Researcher: This site poses a mixed chemical problem: a largely helical surface where hydrophobic side chains lie among arginines, glutamates and histidines, so a binder must cover greasy patches while accommodating both charges. The target is an ANTAR domain-containing protein from Dermatophilaceae bacterium Sec6.4, and the binder is an antibody Fv.

Target sequence: MTVHNAHTLSLAMTLTTQLQTALLNRPVIDEAIGLIRSRTGVSSARARERLQTMSQHEHVKMVEIAQHLVDEAIRRTRARHTGS

Starting Fv: VH: QVQLVQSGGEVKKPGASVKVSCKASGYSFTSYSISWVRQAPGQGLEWMGWIVPYAGKTNYEQKFQGRVTMTTDTSTGTAYMELRSLTSDDTAVYYCARLVYRPDGLPLIRAMDVWGQGTTVTVSS VL: DIQLTQSPDSLAVSLGERATINCKSSQSVLLSSEGLNYLAWYQQKPGQPPKLLIYWASTRESGVPDRFSGSGSGTDFTLTISSLQAEDVAVYYCQQLKSSTLTFGGGTKVDIK

Predicted starting complex, target first:
């Protein structure tokens, strides 16, 4: 196995790990995208870009922002129902 | 309604530390970040850093890194800023301000819409 | 970091006349995917905290009088007070929120001539 082949394998393993991580975080991120789309009408891609921009700005992982947005939407639904 | 109420003014000696509190009310504390801004006598506004309460994440202006610690207590809706190793150059009014994210689920940044009344910190020998 | 330069440092304007304040950034504050400029304007009177006037370069905060307007895009921005009132005597600051380091301009003092 040459040094070139070892570097190629390392890059492929890195990409596979990144994809697996993205798939594991998908449900809550998809929920947050749905919230953004339902309230603004933007595309899924645009909604994802908003999460990425906020993630970069706040230095917070996208999944954590997504979870916060979902939790906040639940709190707003309860507040509107109770009149507060 | 939406209010940020800060702790009272303090007089400190060089080398000491100060911890300013900022009590939030009238809104969902975890839905907004809190920034700290100071203003030396006769000078402009200087951004010091911010904290994201729901994540506990901080971002400090470079000149304060190592000297400042920003924290929150989400159960009381209170933010804190501690500045250590004070010098006379730290004499200023310290403000907290909330950073408006769209609370309707739009993750877009607007501006600092609500400010505390300010806390005067005087550093003198 | 994105630096902001305000001009002029001070100006005096006759009551009822137009005041114009400029803010220039060292880098674009436009988020092109949203079409939004992350630039805010604040008013500060002596002994008071700053008050938000304008966000996204041109959107007026609720309760701010119509005589205040913001314009510009990218790196060059203007705050205009169309008819200066006595209560508008203050220092005005621009702020960028594009980067995670939220930089202020140096301020512009507005007085009545």
């Amino acid at each position: 196995m040459t040094v070139h082949n070892a570097h190629t394998l390392s890059l492929a393993m890195t990409l596979t790990t990144q994809l697996q991580t993205a798939l594991l975080n998908r449900p809550v991120i998809d929920e947050a995208i749905g919230l953004i789309r339902s309230r603004t009408g933007v595309s899924s891609a645009r909604a994802r870009e908003r999460l990425q921009t906020m993630s970069q700005h706040e230095h917070v992982k996208m999944v954590e922002i997504a979870q916060h947005l979902v939790d906040e939407a639940i709190r707003r639904t309860r507040a509107r129902h109770t009149g507060s | 309604q939406v209010q940020l109420v800060q702790s009272g003014g303090e007089v400190k000696k060089p080398g000491a530390s100060v911890k300013v509190s900022c009590k939030a009310s009238g809104y969902s504390f975890t839905s907004y970040s809190i920034s700290w801004v100071r203003q030396a006598p006769g000078q402009g506004l200087e951004w010091m850093g911010w904290i994201v309460p729901y994540a506990g994440k901080t971002n400090y202006e470079q000149k304060f890194q190592g000297r400042v610690t920003m924290t929150t207590d989400t159960s009381t809706g209170t933010a804190y800023m501690e500045l250590r190793s004070l010098t006379s150059d730290d004499t200023a009014v310290y403000y907290c301000a909330r950073l408006v994210y769209r609370p309707d689920g739009l993750p877009l940044i607007r501006a600092m819409d609500v400010w505390g009344q300010g806390t005067t910190v005087t550093v003198s020998s | 970091d994105i630096q902001l330069t305000q001009s002029p440092d001070s100006l005096a304007v006759s009551l009822g006349e137009r005041a114009t304040i400029n803010c220039k950034s060292s880098q674009s504050v436009l988020l092109s995917s949203e079409g939004l400029n992350y630039l805010a304007w604040y008013q500060q009177k002596p002994g008071q905290p700053p008050k938000l006037l304008i966000y996204w370069a041109s959107t007026r905060e609720s309760g701010v009088p119509d005589r205040f307007s913001g314009s510009g895009s990218g790196t060059d921005f203007t705050l205009t007070i169309s008819s200066l009132q006595a209560e508008d005597v203050a220092v005005y600051y621009c702020q960028q929120l594009k980067s995670s380091t939220l930089t202020f301009g140096g301020g512009t003092k507005v007085d009545i001539k």

Modeller: All the structures and binding effects here are computed, and none is measured. H: and L: mark the antibody's heavy and light chains, each numbered sequentially, and target residues have no prefix. Each mutant is built on and compared with the baseline, the best design so far.

Researcher: What does H:p.Tyr54Phe + L:p.Glu34Tyr do?

Modeller: H:Tyr54, in CDR-H2, hydrogen-bonds to Glu58 and rests against Val60, Ile65 and His68. L:Glu34, in CDR-L1, forms a salt bridge with Arg50. The pair is expected to hurt badly, and no reliable pose emerges. Losing the hydroxyl, the charge or both could be responsible.

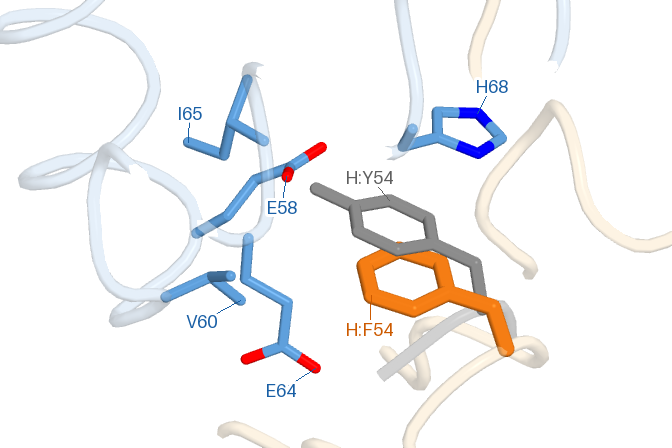
H:p.Tyr54Phe overlaid on the baseline pose near Glu58, Val60 and His68, with the old side chain gray, the new one orange and target residues blue. The close-ups each come from a single predicted structure, whose polar contacts are dashed; the text goes by what most predictions agree on, which may be fewer bonds.

Researcher: And H:p.Leu106Pro + L:p.Lys98Tyr?

Modeller: H:Leu106, in CDR-H3, lies against Ile36 and Thr40, while L:Lys98, in CDR-L3, grazes His57. This mutant is expected to help greatly and becomes the baseline. The proline only brushes Thr40 and Arg50, and the tyrosine only brushes His57. The gains appear elsewhere: H:Val52 reaches Val60, H:Tyr101 meets His57, and H:Arg102 pairs with Glu72. Proline may favor a better loop shape, but neither mutation can be credited alone.

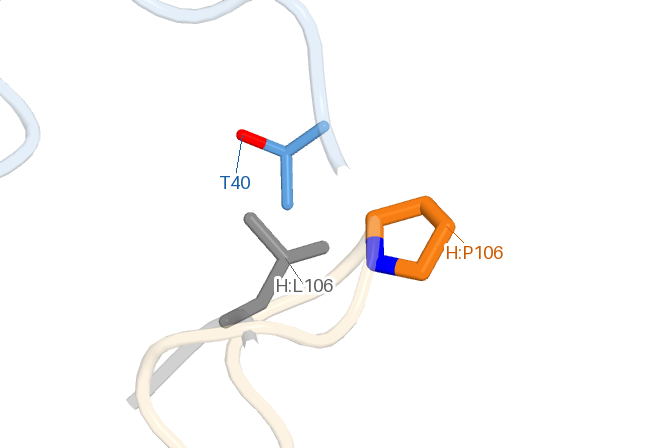
H:p.Leu106Pro beside Thr40, with the old binder overlaid on the new pose.

Researcher: How about H:p.Asp104Leu + H:p.Arg110Phe?

Modeller: Both are in CDR-H3. H:Asp104 makes a salt bridge with Arg39, touches Leu69 and sits near the like-charged Glu72. H:Arg110 lies against His57 and hydrogen-bonds to it. Replacing them is expected to hurt considerably. Leucine finds Leu35, Ile36 and Leu69, and phenylalanine stays against His57, but that packing apparently cannot repay the lost polar bonds.

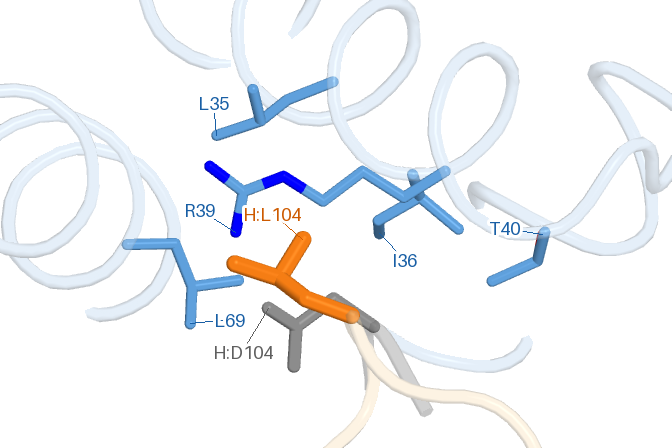
H:p.Asp104Leu with Leu35, Ile36, Arg39 and Leu69.

Researcher: What happens with H:p.Val52Leu + H:p.Arg110Glu?

Modeller: H:Val52, in CDR-H2, nestles against Glu58 and Val60, and H:Arg110 bonds to His57. The changes are expected to hurt severely, leaving the binder's placement uncertain. Leucine may crowd its spot, and glutamate brings negative charge toward a region that already holds Glu58.

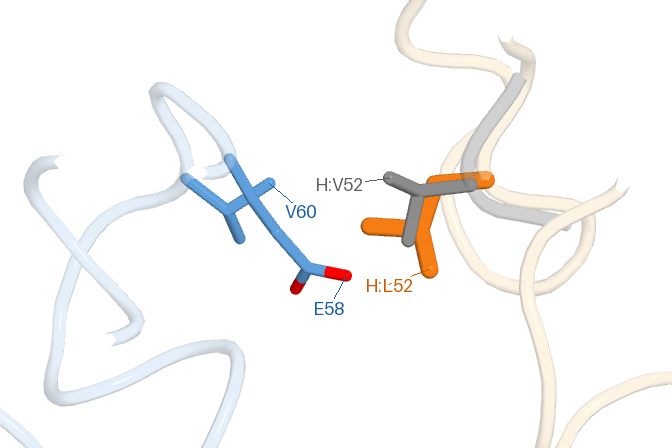
H:p.Val52Leu overlaid on the baseline pose beside Glu58 and Val60.

Researcher: And H:p.Val52Ala + H:p.Arg102Asn?

Modeller: Here the valine against Glu58 and Val60 shrinks. H:Arg102, in CDR-H3, pairs with Glu72 but also lies near the positive Arg39. This too is expected to hurt a great deal, with no dependable pose. With both a larger and a smaller replacement faring poorly, valine may be the size that fits, though each comes with a second mutation.

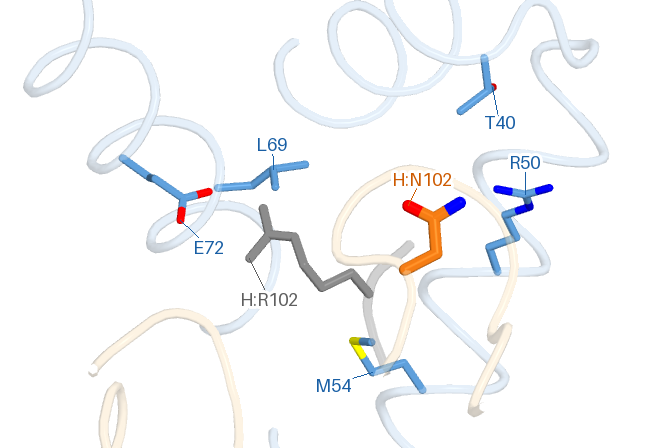
H:p.Arg102Asn overlaid on the baseline pose, with Thr40, Arg50, Leu69 and Glu72.

Researcher: What of H:p.Lys57Arg + H:p.Arg102Gly?

Modeller: H:Lys57, in CDR-H2, leans on His59 and Val60, and H:Arg102 has its Glu72 salt bridge. Together they are expected to hurt substantially. The new arginine keeps only Val60, and glycine makes no lasting contact. CDR-H3 also shifts, with H:Pro103 losing Ile36 and Arg50 as H:Pro107 takes them up. Glycine may loosen the loop.

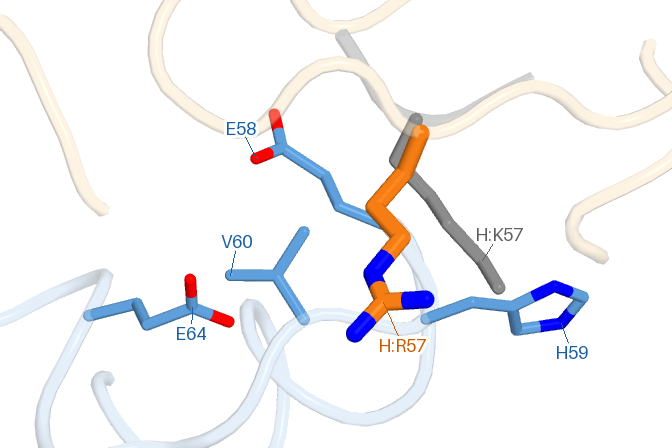
H:p.Lys57Arg with Glu58, His59, Val60 and Glu64.

Researcher: How does H:p.Asp104Thr + L:p.Leu31Ser fare?

Modeller: H:Asp104 pairs with Arg39, and L:Leu31, in CDR-L1, covers Thr53. The combination is expected to hurt heavily, and the complex cannot be placed with confidence. Giving up a charge pair and a hydrophobic contact together is a plausible cause.

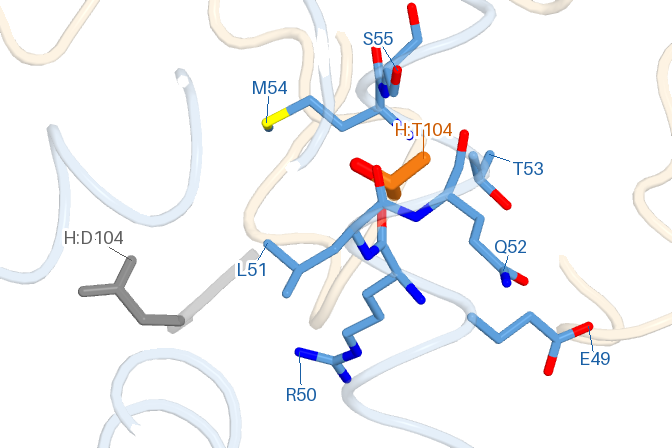
H:p.Asp104Thr overlaid on the baseline pose, with Arg50, Thr53 and Met54.

Researcher: And H:p.Asp104Glu + L:p.Ser99Pro?

Modeller: The aspartate facing Arg39 lengthens but keeps its charge. L:Ser99, in CDR-L3, makes a backbone hydrogen bond to His57. The mutant is expected to hurt markedly, again without a trustworthy pose. Charge alone may not suffice at H:104, or proline, which lacks an amide hydrogen and restricts the backbone, may disrupt CDR-L3.

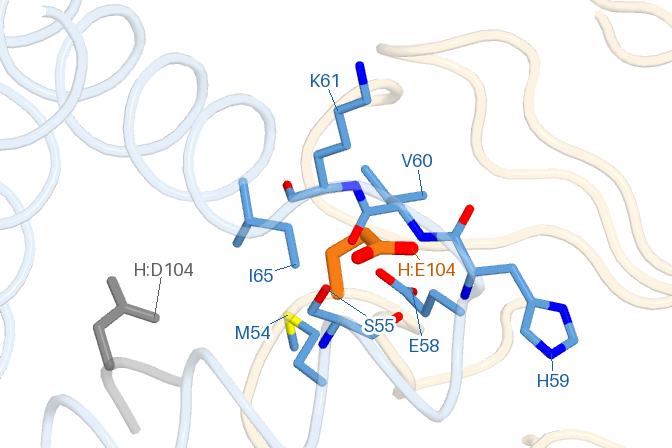
H:p.Asp104Glu overlaid on the baseline pose, with Met54, Glu58 and Val60.

Researcher: What about H:p.Thr30Leu + L:p.Tyr98Trp?

Modeller: H:Thr30, in CDR-H1, has a backbone hydrogen bond to His68, and L:Tyr98 just skims His57. Enlarging both is expected to hurt sharply. No convincing pose results, and the old contacts do little to explain why.

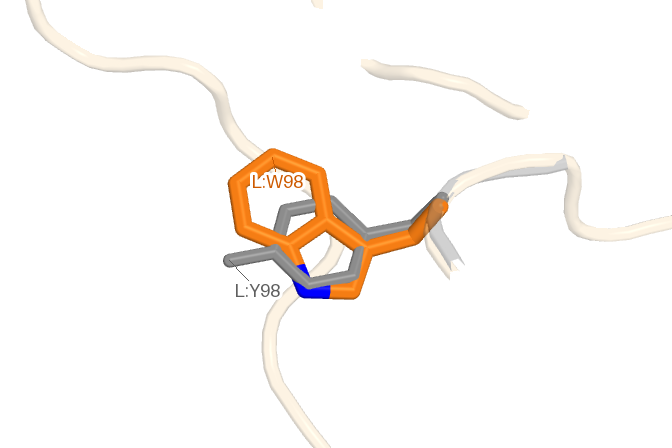
L:p.Tyr98Trp overlaid on the baseline pose, with no target residue near enough to draw.

Researcher: What comes of H:p.Pro103Trp + H:p.Gly105Trp?

Modeller: In CDR-H3, H:Pro103 fits against Ile36, Leu51 and Met54, and both it and H:Gly105 hydrogen-bond through the backbone to Arg50. The tryptophans are expected to hurt a lot. H:Trp103 lies instead against Arg39, Glu72, Ala73 and Arg76, while H:Trp105 hardly reaches Arg39 and Thr40. The Arg50 bonds vanish, suggesting that this turn cannot hold its shape with such bulk.

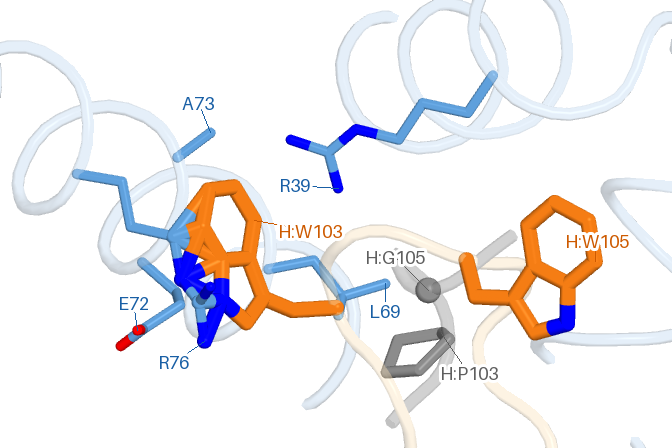
H:p.Pro103Trp + H:p.Gly105Trp near Arg39, Glu72 and Arg76, with the old binder overlaid on the new pose.

Researcher: And H:p.Tyr54Gln + H:p.Arg110Asn?

Modeller: In this baseline, H:Tyr54 lies across Glu64, Ile65 and His68, and H:Arg110 bonds to His57. The two amides are expected to hurt greatly, and the pose is unresolved. Glutamine may miss the ring's broad contact, and asparagine the arginine's reach.

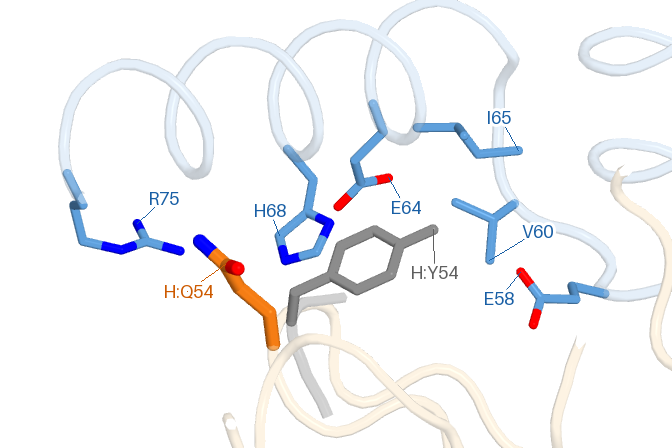
H:p.Tyr54Gln overlaid on the baseline pose near Glu64, Ile65 and His68.

Researcher: How about H:p.Tyr101Lys + H:p.Ile109His?

Modeller: Both are in CDR-H3. H:Tyr101 contacts Met54, His57 and Glu58 and hydrogen-bonds to the Met54 backbone, whereas H:Ile109 has no consistent partner. This pair is expected to help, and it becomes the baseline. Lysine keeps the Met54 contact and forms a salt bridge with Glu58, which the histidine also touches. H:Asp104 gains Thr40 and a backbone bond to Arg50. Better complementing Glu58 is a likely reason, though the mutations' shares are unknown. H:Arg102 no longer pairs with Glu72, so that bridge seems dispensable here.

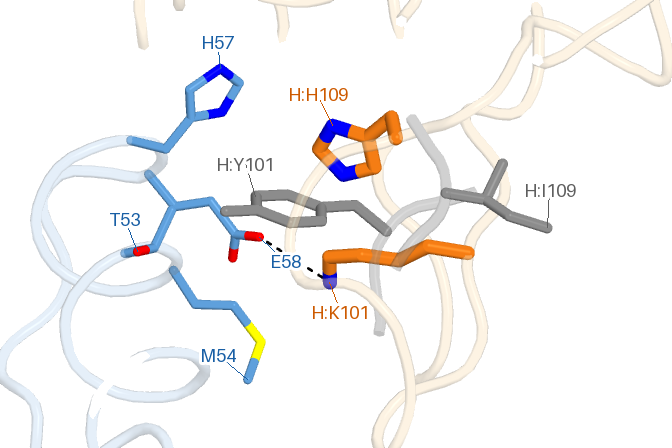
H:p.Tyr101Lys + H:p.Ile109His with Thr53, Met54, His57 and Glu58.

Researcher: What does H:p.Trp50Gln + H:p.His109Leu do?

Modeller: H:Trp50, in CDR-H2, rests on His57, and H:His109 on Glu58. Swapping them is expected to hurt badly. Glutamine hydrogen-bonds to the His57 backbone and leucine touches Met54 and His57, but H:Asp104 loses Thr40 and its Arg50 bond. The rings may support the loop arrangement in a way their replacements cannot.

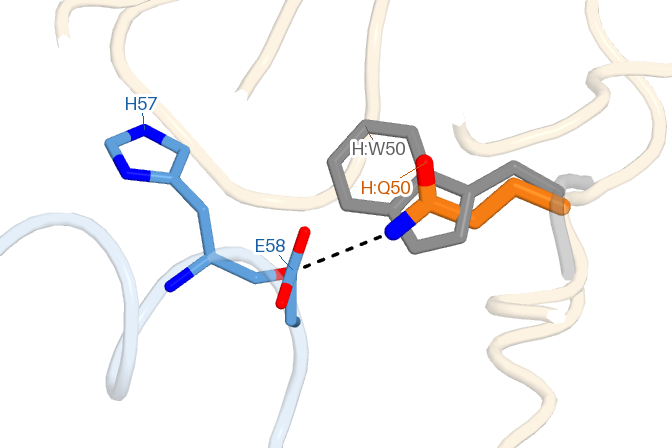
H:p.Trp50Gln beside His57 and Glu58.

Researcher: And H:p.Ser31Asp + L:p.Glu34Gln?

Modeller: H:Ser31, in CDR-H1, hydrogen-bonds to Glu72, and L:Glu34 pairs with Arg50. The mutant is expected to hurt considerably. Aspartate gains a hydrogen bond to His68 and a salt bridge with Arg75, but sits close to the negative Glu72. Glutamine scarcely contacts Arg50. Repulsion and the lost charge pair probably outweigh the gains.

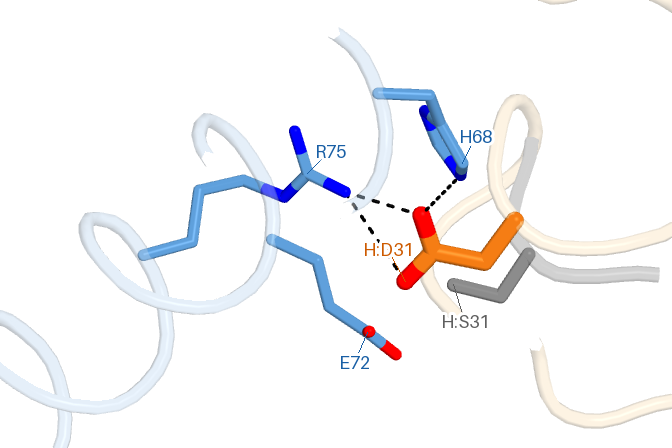
H:p.Ser31Asp with His68, Glu72 and Arg75.

Researcher: What about H:p.Asp104Tyr + L:p.Glu34Tyr?

Modeller: H:Asp104 contacts Ile36 and Thr40, pairs with Arg39 and bonds to Arg50 through its backbone. L:Glu34 has its salt bridge with Arg50. The tyrosines are expected to hurt, so the baseline stays. H:Tyr104 keeps the backbone bond, lies against Leu35 and Ile36, and hydrogen-bonds to Arg39. L:Tyr34 rests on Arg46. These contacts seem to compensate only partly for the salt bridges.

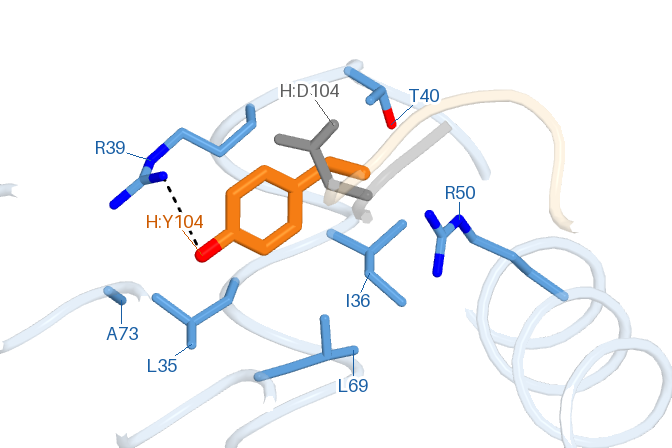
H:p.Asp104Tyr with Leu35, Ile36, Arg39 and Arg50.

Researcher: Which design is best overall?

Modeller: The one carrying H:p.Tyr101Lys + H:p.Leu106Pro + H:p.Ile109His + L:p.Lys98Tyr. It is predicted to bind far better than the starting Fv, with moderate confidence in the modelled interface.

Final Fv: VH: QVQLVQSGGEVKKPGASVKVSCKASGYSFTSYSISWVRQAPGQGLEWMGWIVPYAGKTNYEQKFQGRVTMTTDTSTGTAYMELRSLTSDDTAVYYCARLVKRPDGPPLHRAMDVWGQGTTVTVSS VL: DIQLTQSPDSLAVSLGERATINCKSSQSVLLSSEGLNYLAWYQQKPGQPPKLLIYWASTRESGVPDRFSGSGSGTDFTLTISSLQAEDVAVYYCQQLYSSTLTFGGGTKVDIK

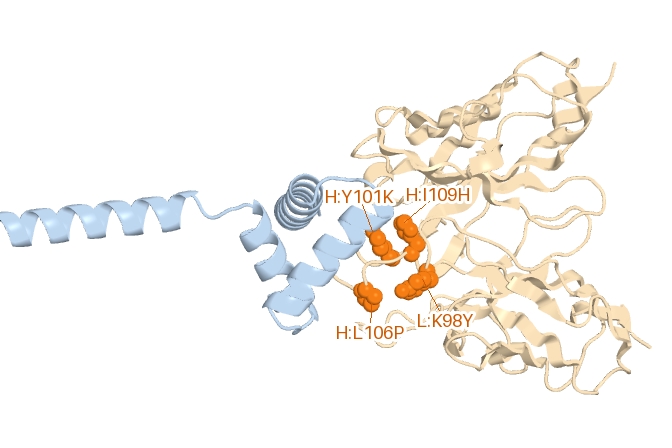
The whole final complex, with the target pale blue, the binder pale orange and side chains that differ from the start as orange spheres.

Researcher: What does this target want from a binder?

Modeller: The predictions favor matched charges: H:Asp104 for Arg39, L:Glu34 for Arg50, and H:Lys101 for Glu58, with H:His109 alongside. Glu72 suits a small neutral donor such as H:Ser31. Around Val60 they favor compact H:Val52 and aromatic H:Tyr54, which extends to His68. His57 is held by H:Trp50, H:Leu108 and backbone hydrogen bonds from L:Tyr98, L:Ser99 and L:Ser100. In CDR-H3, they favor keeping H:Pro103, H:Gly105, H:Pro106 and H:Arg110.

They disfavor neutralizing the acids that face arginines, placing an acid beside Glu72, forcing bulk into the CDR-H3 turn, and trading the CDR-H2 rings for amides. Because the mutations come in pairs, each single-position preference remains an inference.